# Editing a minibinder against a bacterial thioredoxin domain-containing protein

The binder covers a surface where the target's N-terminal residues, neighbouring strands, a helix and several loops come together. The target is a bacterial thioredoxin domain-containing protein, possibly just one domain of it, and the binder is a three-helix design of 67 residues.

Target sequence: MVLKYSTMLELQSNLIEFDLFNTISGENFSTDNLEETKPSLIMFICNHCPYVIHYHQQIQKLEKDFKDKLNLVAISSNDIVNYPQDGPEKMRLLWGELGLEFPYLYDETQDIAKKYKAECTPEFYLFNEDRKLVYRGRFDETSPGSGKDPDGKDLRDAMYCLIEGEKISSEQYPSMGCNIKWK

Starting binder: QDEEKEKLAYILQTGIFIAFQIPRKTESEEIKELAMEMINELFDELLKQSPEAYEEFVKKLNFGVNN

The predicted pose of the binder on its target:
Amino acid sequence: MVLKYSTMLELQSNLIEFDLFNTISGENFSTDNLEETKPSLIMFICNHCPYVIHYHQQIQKLEKDFKDKLNLVAISSNDIVNYPQDGPEKMRLLWGELGLEFPYLYDETQDIAKKYKAECTPEFYLFNEDRKLVYRGRFDETSPGSGKDPDGKDLRDAMYCLIEGEKISSEQYPSMGCNIKWK
Amino acid sequence: QDEEKEKLAYILQTGIFIAFQIPRKTESEEIKELAMEMINELFDELLKQSPEAYEEFVKKLNFGVNN
């Protein structure tokens, strides 16, 4: 398990298209299923990563607060041979435990993570209504064992600015977490 | 055997707690990166030794239990 900081995908990049198995519905979910008039939040996570587990409660709050305002999508790209806890069945079970309903997609080939240049979990990518990248980086400044409860400040501030038509700050900080487990 | 595994898991958990203090004590990005790499190796070893202990430890960590 190697620490990674995100490489910070270039702002204004186009939303990268995907068509991946949705572990929650049992069917594929693609970028064509996103509501075209809404911004989109794409996150790369996995089940086992302590940096992701640290944010479980905040991810629940994201769905509660934003499900009617933005498309929410989570993607897991980890090798499941060496990390079976990250596999599709376990992904579905985790969502059930957390009471989450938005798509949790399995990137079996890891091609989508490579196209996003995702290096670690968690990583967050926020796209506006024109499908242009306006935020990428950390959820907030906290980490497991920091002694500080997560509040999602960095990401949530960007999301609120986007919804209200205000400019999102260009001061964006890389996410820190576990490396994506490449096959 | 079971006692030895419990001691190893305890030592790994203790190591993780201590190591999390290192990034807070330095301005050096290099030292922060090395510390986080060590922390990730300790998590990986704990998961390898006992998935059950790993799950319990991560839950304790998320409830703000450190020290």
């Amino acid at each position: 398990m190697v620490l990674k900081y995100s490489t910070m995908l270039e702002l204004q990049s186009n939303l990268i298209e995907f068509d991946l198995f949705n572990t929650i519905s049992g069917e594929n979910f693609s970028t064509d299923n996103l509501e075209e008039t809404k911004p989109s939040l794409i996150m790369f996570i996995c089940n086992h990563c302590p940096y992701v587990i640290h944010y479980h409660q905040q991810i629940q709050k994201l769905e509660k607060d934003f499900k009617d305002k933005l498309n929410l999508v989570a993607i897991s790209s980890n090798d499941i041979v060496n990390y079976p806890q990250d596999g599709p069945e376990k992904m579905r079970l985790l969502w059930g435990e957390l009471g989450l309903e938005f798509p949790y997609l399995y990137d079996e080939t890891q091609d989508i993570a490579k196209k996003y240049k995702a290096e670690c979990t968690p990583e967050f990518y926020l796209f506006n209504e024109d499908r242009k990248l306006v935020y990428r980086g950390r959820f907030d400044e906290t980490s497991p064992g920091s002694g500080k409860d997560p509040d999602g400040k960095d990401l949530r501030d960007a999301m609120y600015c986007l919804i209200e038509g205000e400019k999102i700050s260009s001061e964006q900080y890389p996410s820190m977490g576990c490396n994506i487990k490449w096959k | 055997q079971d006692e030895e595994k419990e001691k190893l898991a305890y030592i790994l958990q203790t190591g993780i707690f201590i190591a999390f203090q290192i990034p807070r004590k330095t301005e050096s990005e290099e030292i922060k990166e090395l510390a986080m790499e060590m922390i990730n190796e300790l998590f990986d070893e704990l998961l390898k030794q006992s998935p059950e202990a790993y799950e319990e430890f991560v839950k304790k960590l998320n409830f703000g239990v450190n020290n």

Nothing here is measured in a lab: every structure and every outcome is computed. Each trial edits the parent sequence, meaning the best design so far, and is compared with it.

## Trial 1: Y54R and L61V

The Y54R, L61V variant shows a predicted loss of affinity. On binder helix 3, Y54 hydrogen-bonds to the backbone of target H48, while L61 grazes target P144 and G145. The variant has no reliable pose, so neither the new charge nor the shorter side chain can be singled out. The parent sequence stays.

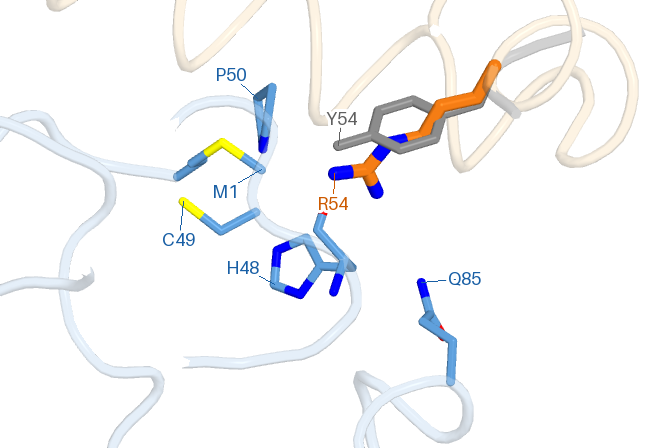
Y54R laid onto the parent sequence's pose near target H48 and P50, with the old side chain gray, the new one orange and target residues blue. Here and below, any dashes link polar atoms that lie close in one sampled model; a bond that most other predictions lack is treated as absent in the text.

## Trial 2: F43A

The computed verdict on F43A is detrimental, and the edit is dropped. F43, on binder helix 2, rests against target M1 and P50. The variant cannot be placed with confidence, plausibly because alanine's methyl group is too small to cover these nonpolar side chains.

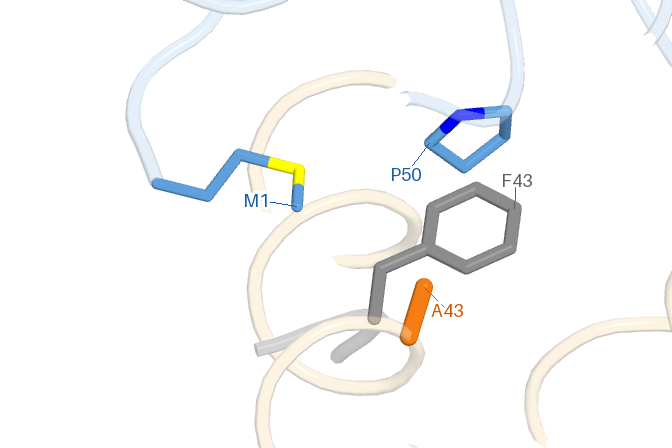
F43A beside target M1 and P50.

## Trial 3: M36L, I39L, E41D and F43D

Predicted binding after these helix 2 edits is weaker, and none is kept. Binder M36 lies against target Y51 and M176, while I39 and E41 only brush target Y51 and M1, respectively. No dependable pose emerges. Aspartate in F43's nonpolar spot is a likely culprit, but it is not tested alone.

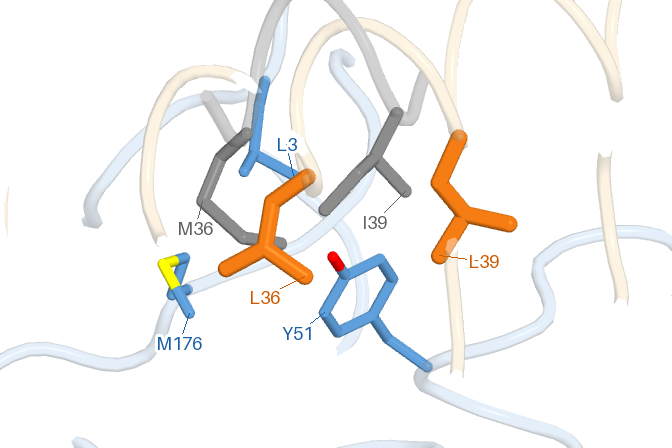
M36L and I39L near target L3, Y51 and M176.

## Trial 4: R24H, M36R, N40L and E55Y

This variant brings a predicted gain in affinity and becomes the parent sequence. On helix 2, N40L gives up a hydrogen bond to target Y51 but nestles against target M1, V2, L3 and Y51, a largely nonpolar patch that should suit leucine. M36R trades target Y51 and M176 for L3.

On helix 3, E55Y turns a position without steady contact into a ring against target H48, I53 and Q85. On helix 1, R24H loses hydrogen bonds to the backbone of target G145 and S146. The extra packing may outweigh the lost bonds, though the credit belongs to the set.

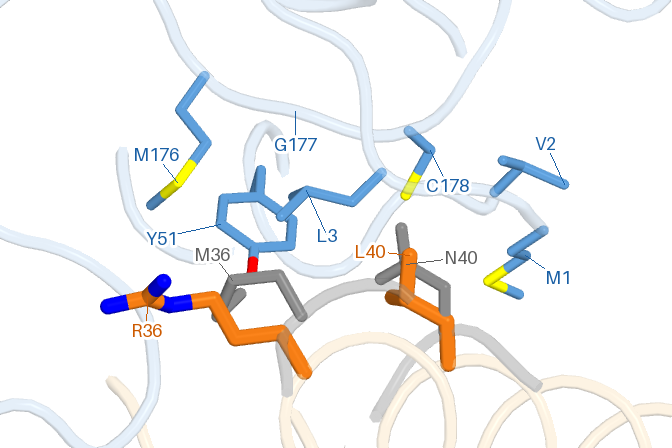
N40L and M36R with target M1, V2, L3, Y51 and M176.

## Trial 5: D44F and Y55Q

The modelled effect of D44F with Y55Q is strongly detrimental, so both are discarded. Binder D44, on helix 2, hydrogen-bonds to target Y83 and the backbone of M1, which a phenylalanine side chain cannot do. Y55Q also removes the ring lying on target H48, I53 and Q85. The resulting pose is too uncertain to apportion blame.

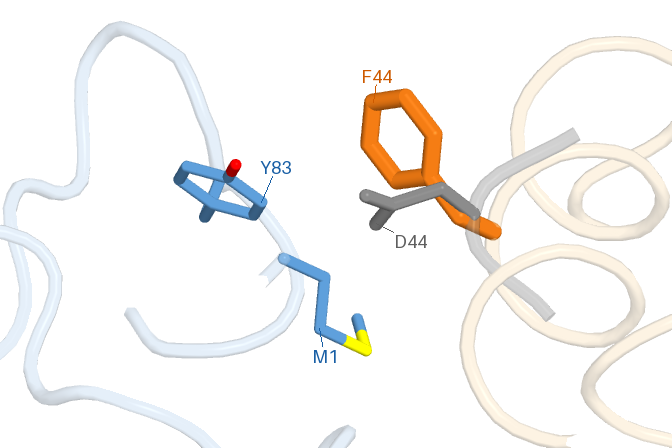
D44F beside target M1 and Y83.

## Trial 6: D44M and F63M

Binding after D44M and F63M is expected to be weaker, and the parent sequence stands. Methionine is a poor substitute for D44's hydrogen-bonding carboxylate, and on helix 3 it replaces the F63 ring that leans on target Q57. Either change could matter, and there is no trustworthy pose to inspect.

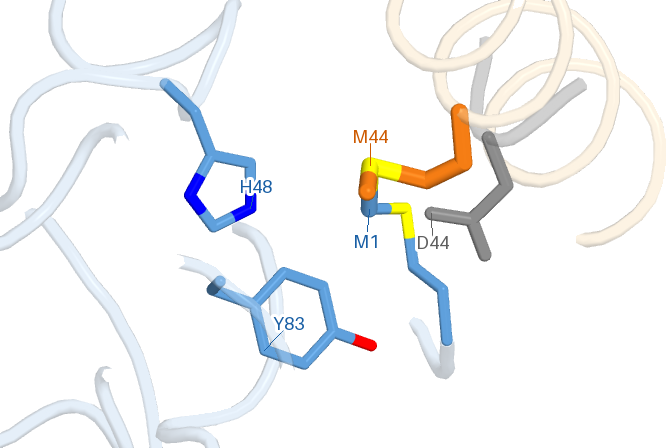
D44M near target M1, H48 and Y83.

## Trial 7: E29P, R36F, Y55K and F63Y

This combination gives a predicted affinity loss and is set aside. Binder E29 has no steady target contact, but proline could disturb helix 2. The other edits alter binder R36 against target L3, Y55 against target H48, I53 and Q85, and F63 against target Q57. With the placement unresolved, no individual edit can be judged.

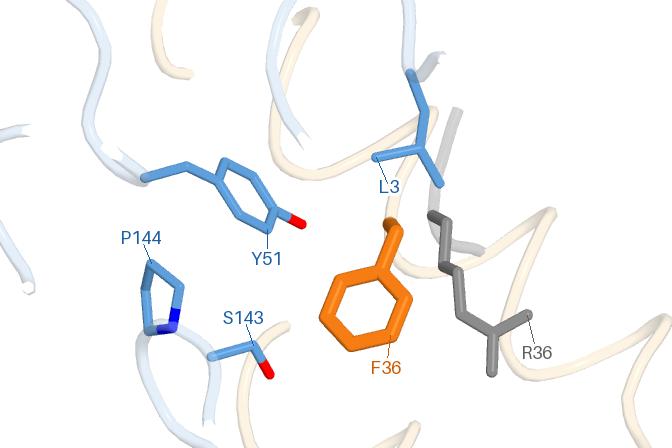
R36F near target L3, Y51 and P144.

## Trial 8: F20N, L40E, F43V and N62Y

The computed verdict on these edits is strongly detrimental, and none carries forward. L40E puts a charge at the target's nonpolar N-terminal patch, and F43V shrinks its neighbour. F20N removes a helix 1 ring from target P144 and G145, while N62Y adds bulk on helix 3 by target I53 and H54. No convincing pose remains to separate these effects.

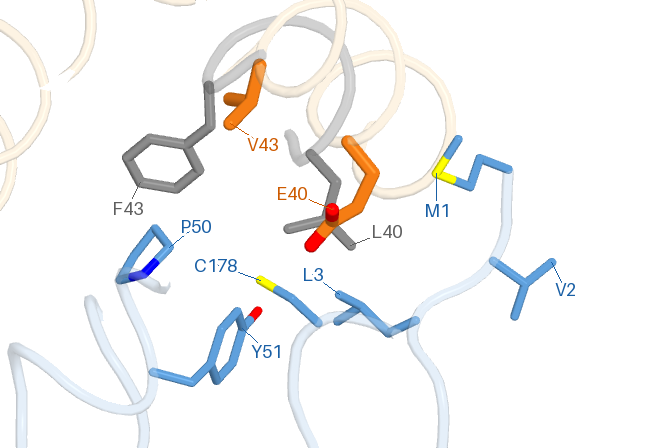
L40E and F43V with target M1, V2, L3, P50 and Y51.

## Trial 9: L40Y

Predicted binding after L40Y is weaker, so leucine stays. The variant finds no secure placement. Leucine's fit against target M1, V2, L3 and Y51 may depend on its shape, with a longer, rigid ring harder to accommodate.

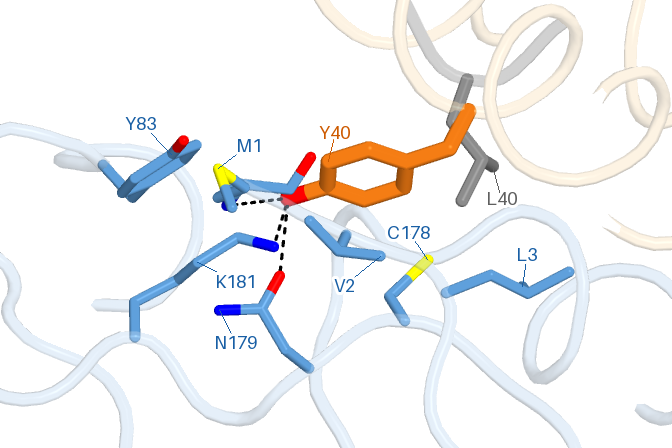
L40Y near target M1, V2, L3 and C178.

## Trial 10: F43L and Y55L

The F43L, Y55L variant has about the same predicted affinity as the parent sequence, which is retained. Binder L43 only skims target M1 and P50, and L55 keeps just a light touch on target I53. Despite the thinner contacts, neither ring appears essential when leucine replaces it.

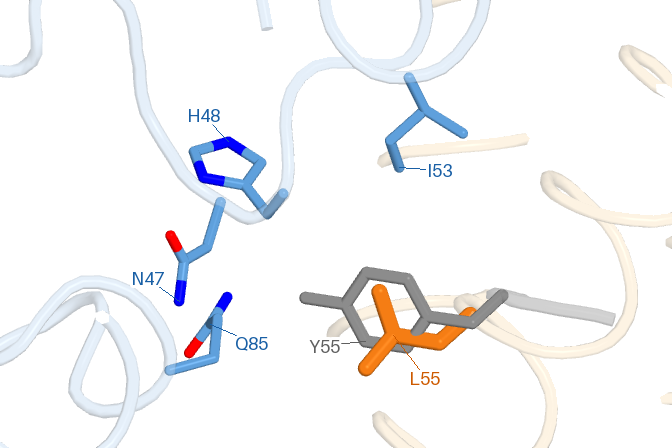
Y55L near target H48, I53 and Q85.

## Trial 11: F20V

F20V is computed to be beneficial and joins the parent sequence. On helix 1, phenylalanine covers target P144 and G145, whereas valine meets only G145. Binder Y54 also stops packing against target H48. The contacts do not explain the gain, though a compact nonpolar group may sit more easily beside this loop.

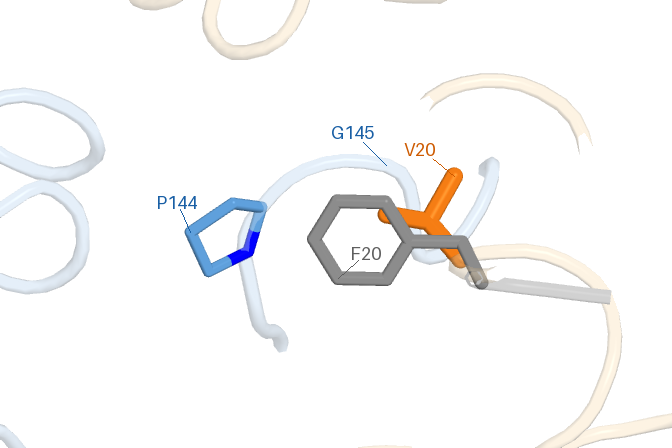
F20V beside target P144 and G145.

## Trial 12: P23E

Binding after P23E is predicted to be stronger, and the edit is kept. Binder P23 has no steady contact, and glutamate only brushes target S143 and M176. Elsewhere, binder E33 now packs against target Y5, and binder R36 hydrogen-bonds to it. The benefit may be indirect, with loss of the proline letting helix 1 and its neighbour settle differently.

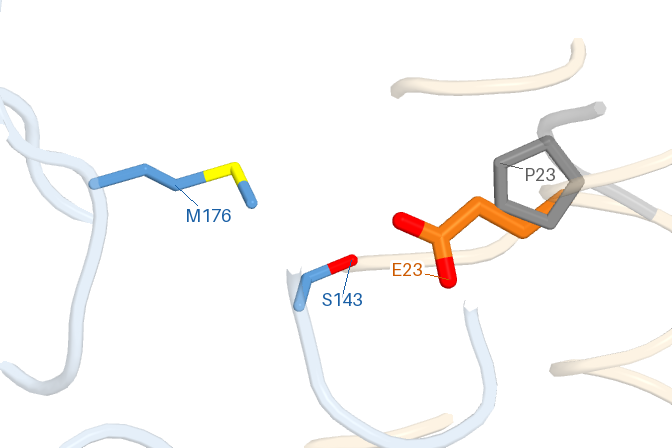
P23E near target S143 and M176.

## Trial 13: N62T and F63Y

This helix 3 pair yields a predicted affinity gain and is carried forward. Threonine preserves N62's hydrogen bond to target H54 and also reaches target P150. Tyrosine keeps F63's packing on target Q57, adds a hydrogen bond to it, and extends to target D149 and P150.

Nearby, binder Y54 gains contact with target P50 and I53, and binder L61 forms a backbone-to-backbone hydrogen bond with target G145. Both new side chains combine a hydroxyl with nonpolar surface, which seems to suit this partly polar region, though their contributions are not separated.

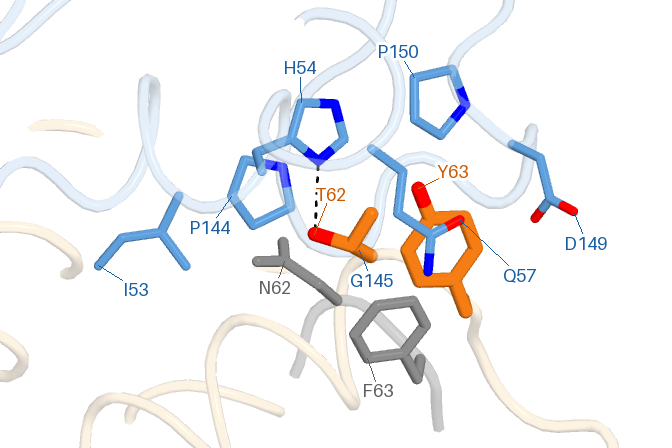
N62T and F63Y with target H54, Q57, D149 and P150.

## Trial 14: E23V and T62Y

The modelled verdict on E23V with T62Y is strongly detrimental, and both are rejected. Binder V23 loses glutamate's faint contacts. Y62 lies against target P50, H54 and P144, but lacks the hydrogen bond to H54 and the contact with P150. Binder Y55 gains target H48, yet R36 loses its bond to target Y5, and Y54 leaves target P50 and I53. A bulky residue at 62 may unseat its neighbours.

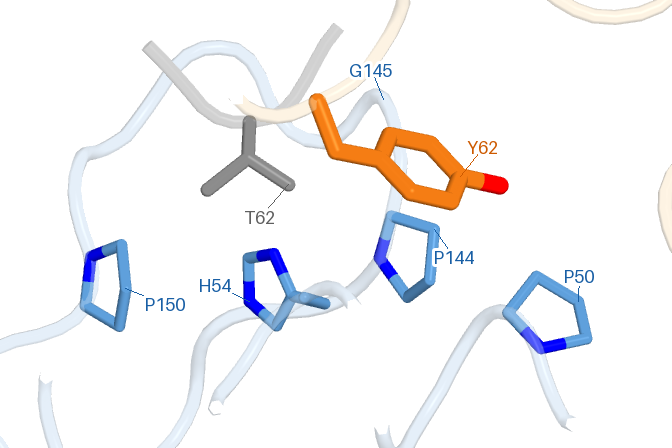
T62Y among target P50, H54, P144 and P150.

## Trial 15: L40Y and Y63M

Predicted binding after L40Y and Y63M is much weaker, leaving the parent sequence unchanged. Binder Y40 keeps leucine's partners, adds target C178 and hydrogen-bonds to target Y51. M63, however, holds none of tyrosine's contacts. Binder Y55 gains target H48, while E33 slips off target Y5, and Y54 off target P50 and I53. Since L40Y also lowers predicted binding alone, Y63M need not account for the whole loss.

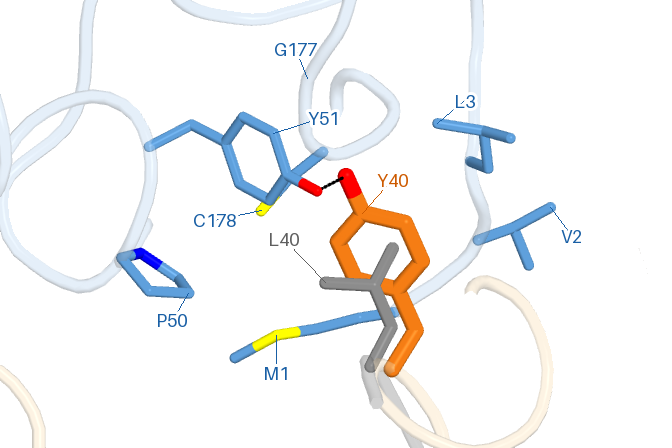
L40Y with target M1, V2, L3, Y51 and C178.

## Trial 16: R36Y

R36Y produces a predicted loss of affinity and is not kept. Arginine lies along target L3 and M176 and hydrogen-bonds to target Y5. Tyrosine instead meets target Y51 and M176 and bonds to the backbone of G177, and the binder shifts.

Binder D44 gains a salt bridge to target K181, and L47 gains target Y83 and Q85. But binder L40 leaves target M1 and V2, and E33 loses its bond to target Y5. The new contacts apparently fail to compensate.

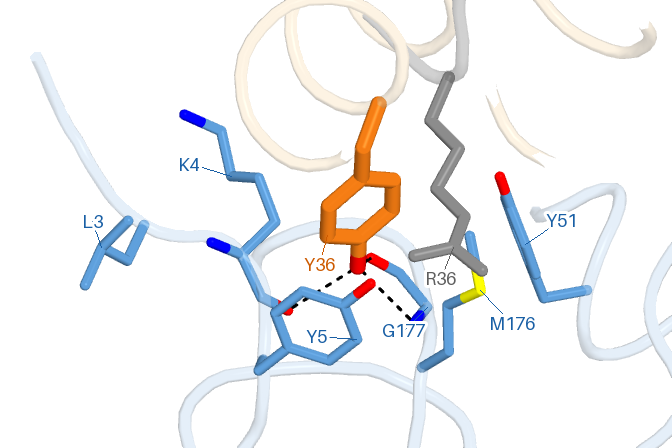
R36Y among target L3, Y5, Y51, M176 and G177.

## Trial 17: Y54V and K59L

The computed effect of Y54V with K59L is beneficial, and both enter the parent sequence. On helix 3, valine gives up tyrosine's backbone hydrogen bond to target H48 and its packing on M1, only grazing H48, P50 and I53. L59 touches target I53 more lightly than lysine does. Meanwhile, binder L47 gains target M1 and Y83, and Y55 gains target H56. Removing the ring may make room for L47, though neither edit is isolated.

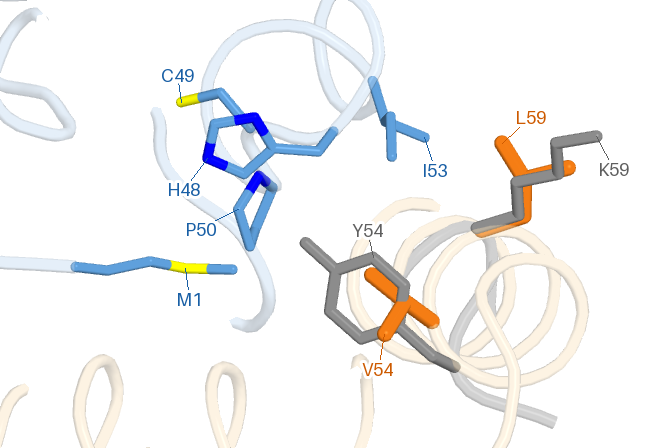
Y54V near target M1, H48, P50 and I53.

## Trial 18: H24R

Predicted binding after H24R is about the same, so histidine stays. On helix 1, it rests against target G145 and S146, while arginine merely skims these and G147. The starting design's backbone hydrogen bonds do not return, suggesting that this loop now has little preference between the two.

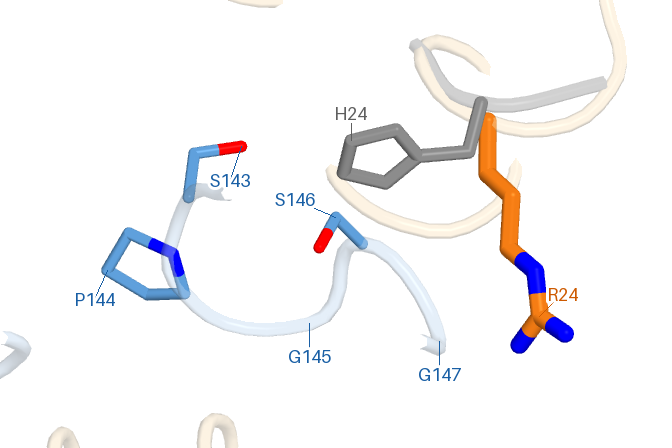
H24R beside target G145, S146 and G147.

## The final design

The best design comes from trial 17, with a confidently modelled interface and far stronger predicted binding than the start. It carries F20V, P23E, R24H, M36R, N40L, Y54V, E55Y, K59L, N62T and F63Y.

Final binder: QDEEKEKLAYILQTGIFIAVQIEHKTESEEIKELAREMILELFDELLKQSPEAVYEFVLKLTYGVNN

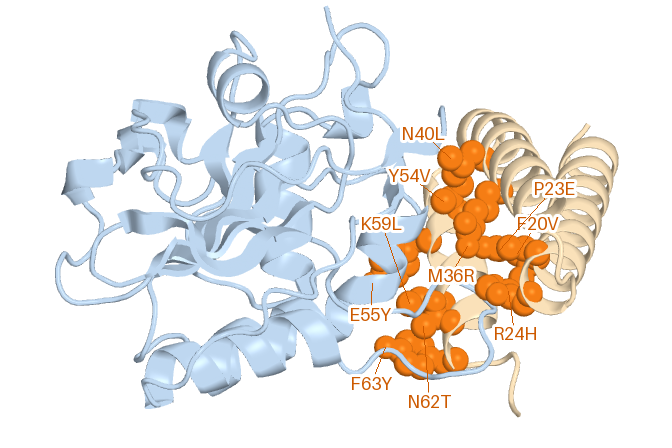
The final complex, with the target pale blue, the binder pale orange and side chains that differ from the start as orange spheres.

## What this target wants from a binder

The predictions favor a nonpolar centre on binder helix 2: leucine at 40 against target M1, V2, L3 and Y51, phenylalanine or perhaps leucine at 43 against M1 and P50, and leucine at 47 by M1 and Y83. Polar side chains flank it, with binder E33 and R36 bonding to target Y5, and D44 to target Y83 and the M1 backbone.

On helix 3, the favored designs place Y55 and V58 against target I53, and use small, polar T62 and aromatic Y63 to hydrogen-bond to target H54 and Q57. Valine is favored over phenylalanine at binder position 20 and, alongside L59, over tyrosine at 54. Glutamate is preferred to proline at 23, while 24 accepts histidine or arginine.

The predictions argue most directly against alanine at binder position 43 and tyrosine at 36 or 40. With evidence only from combined edits, they also discourage charge at 40 or 43, nonpolar replacements for D44, tyrosine at 62 and methionine at 63.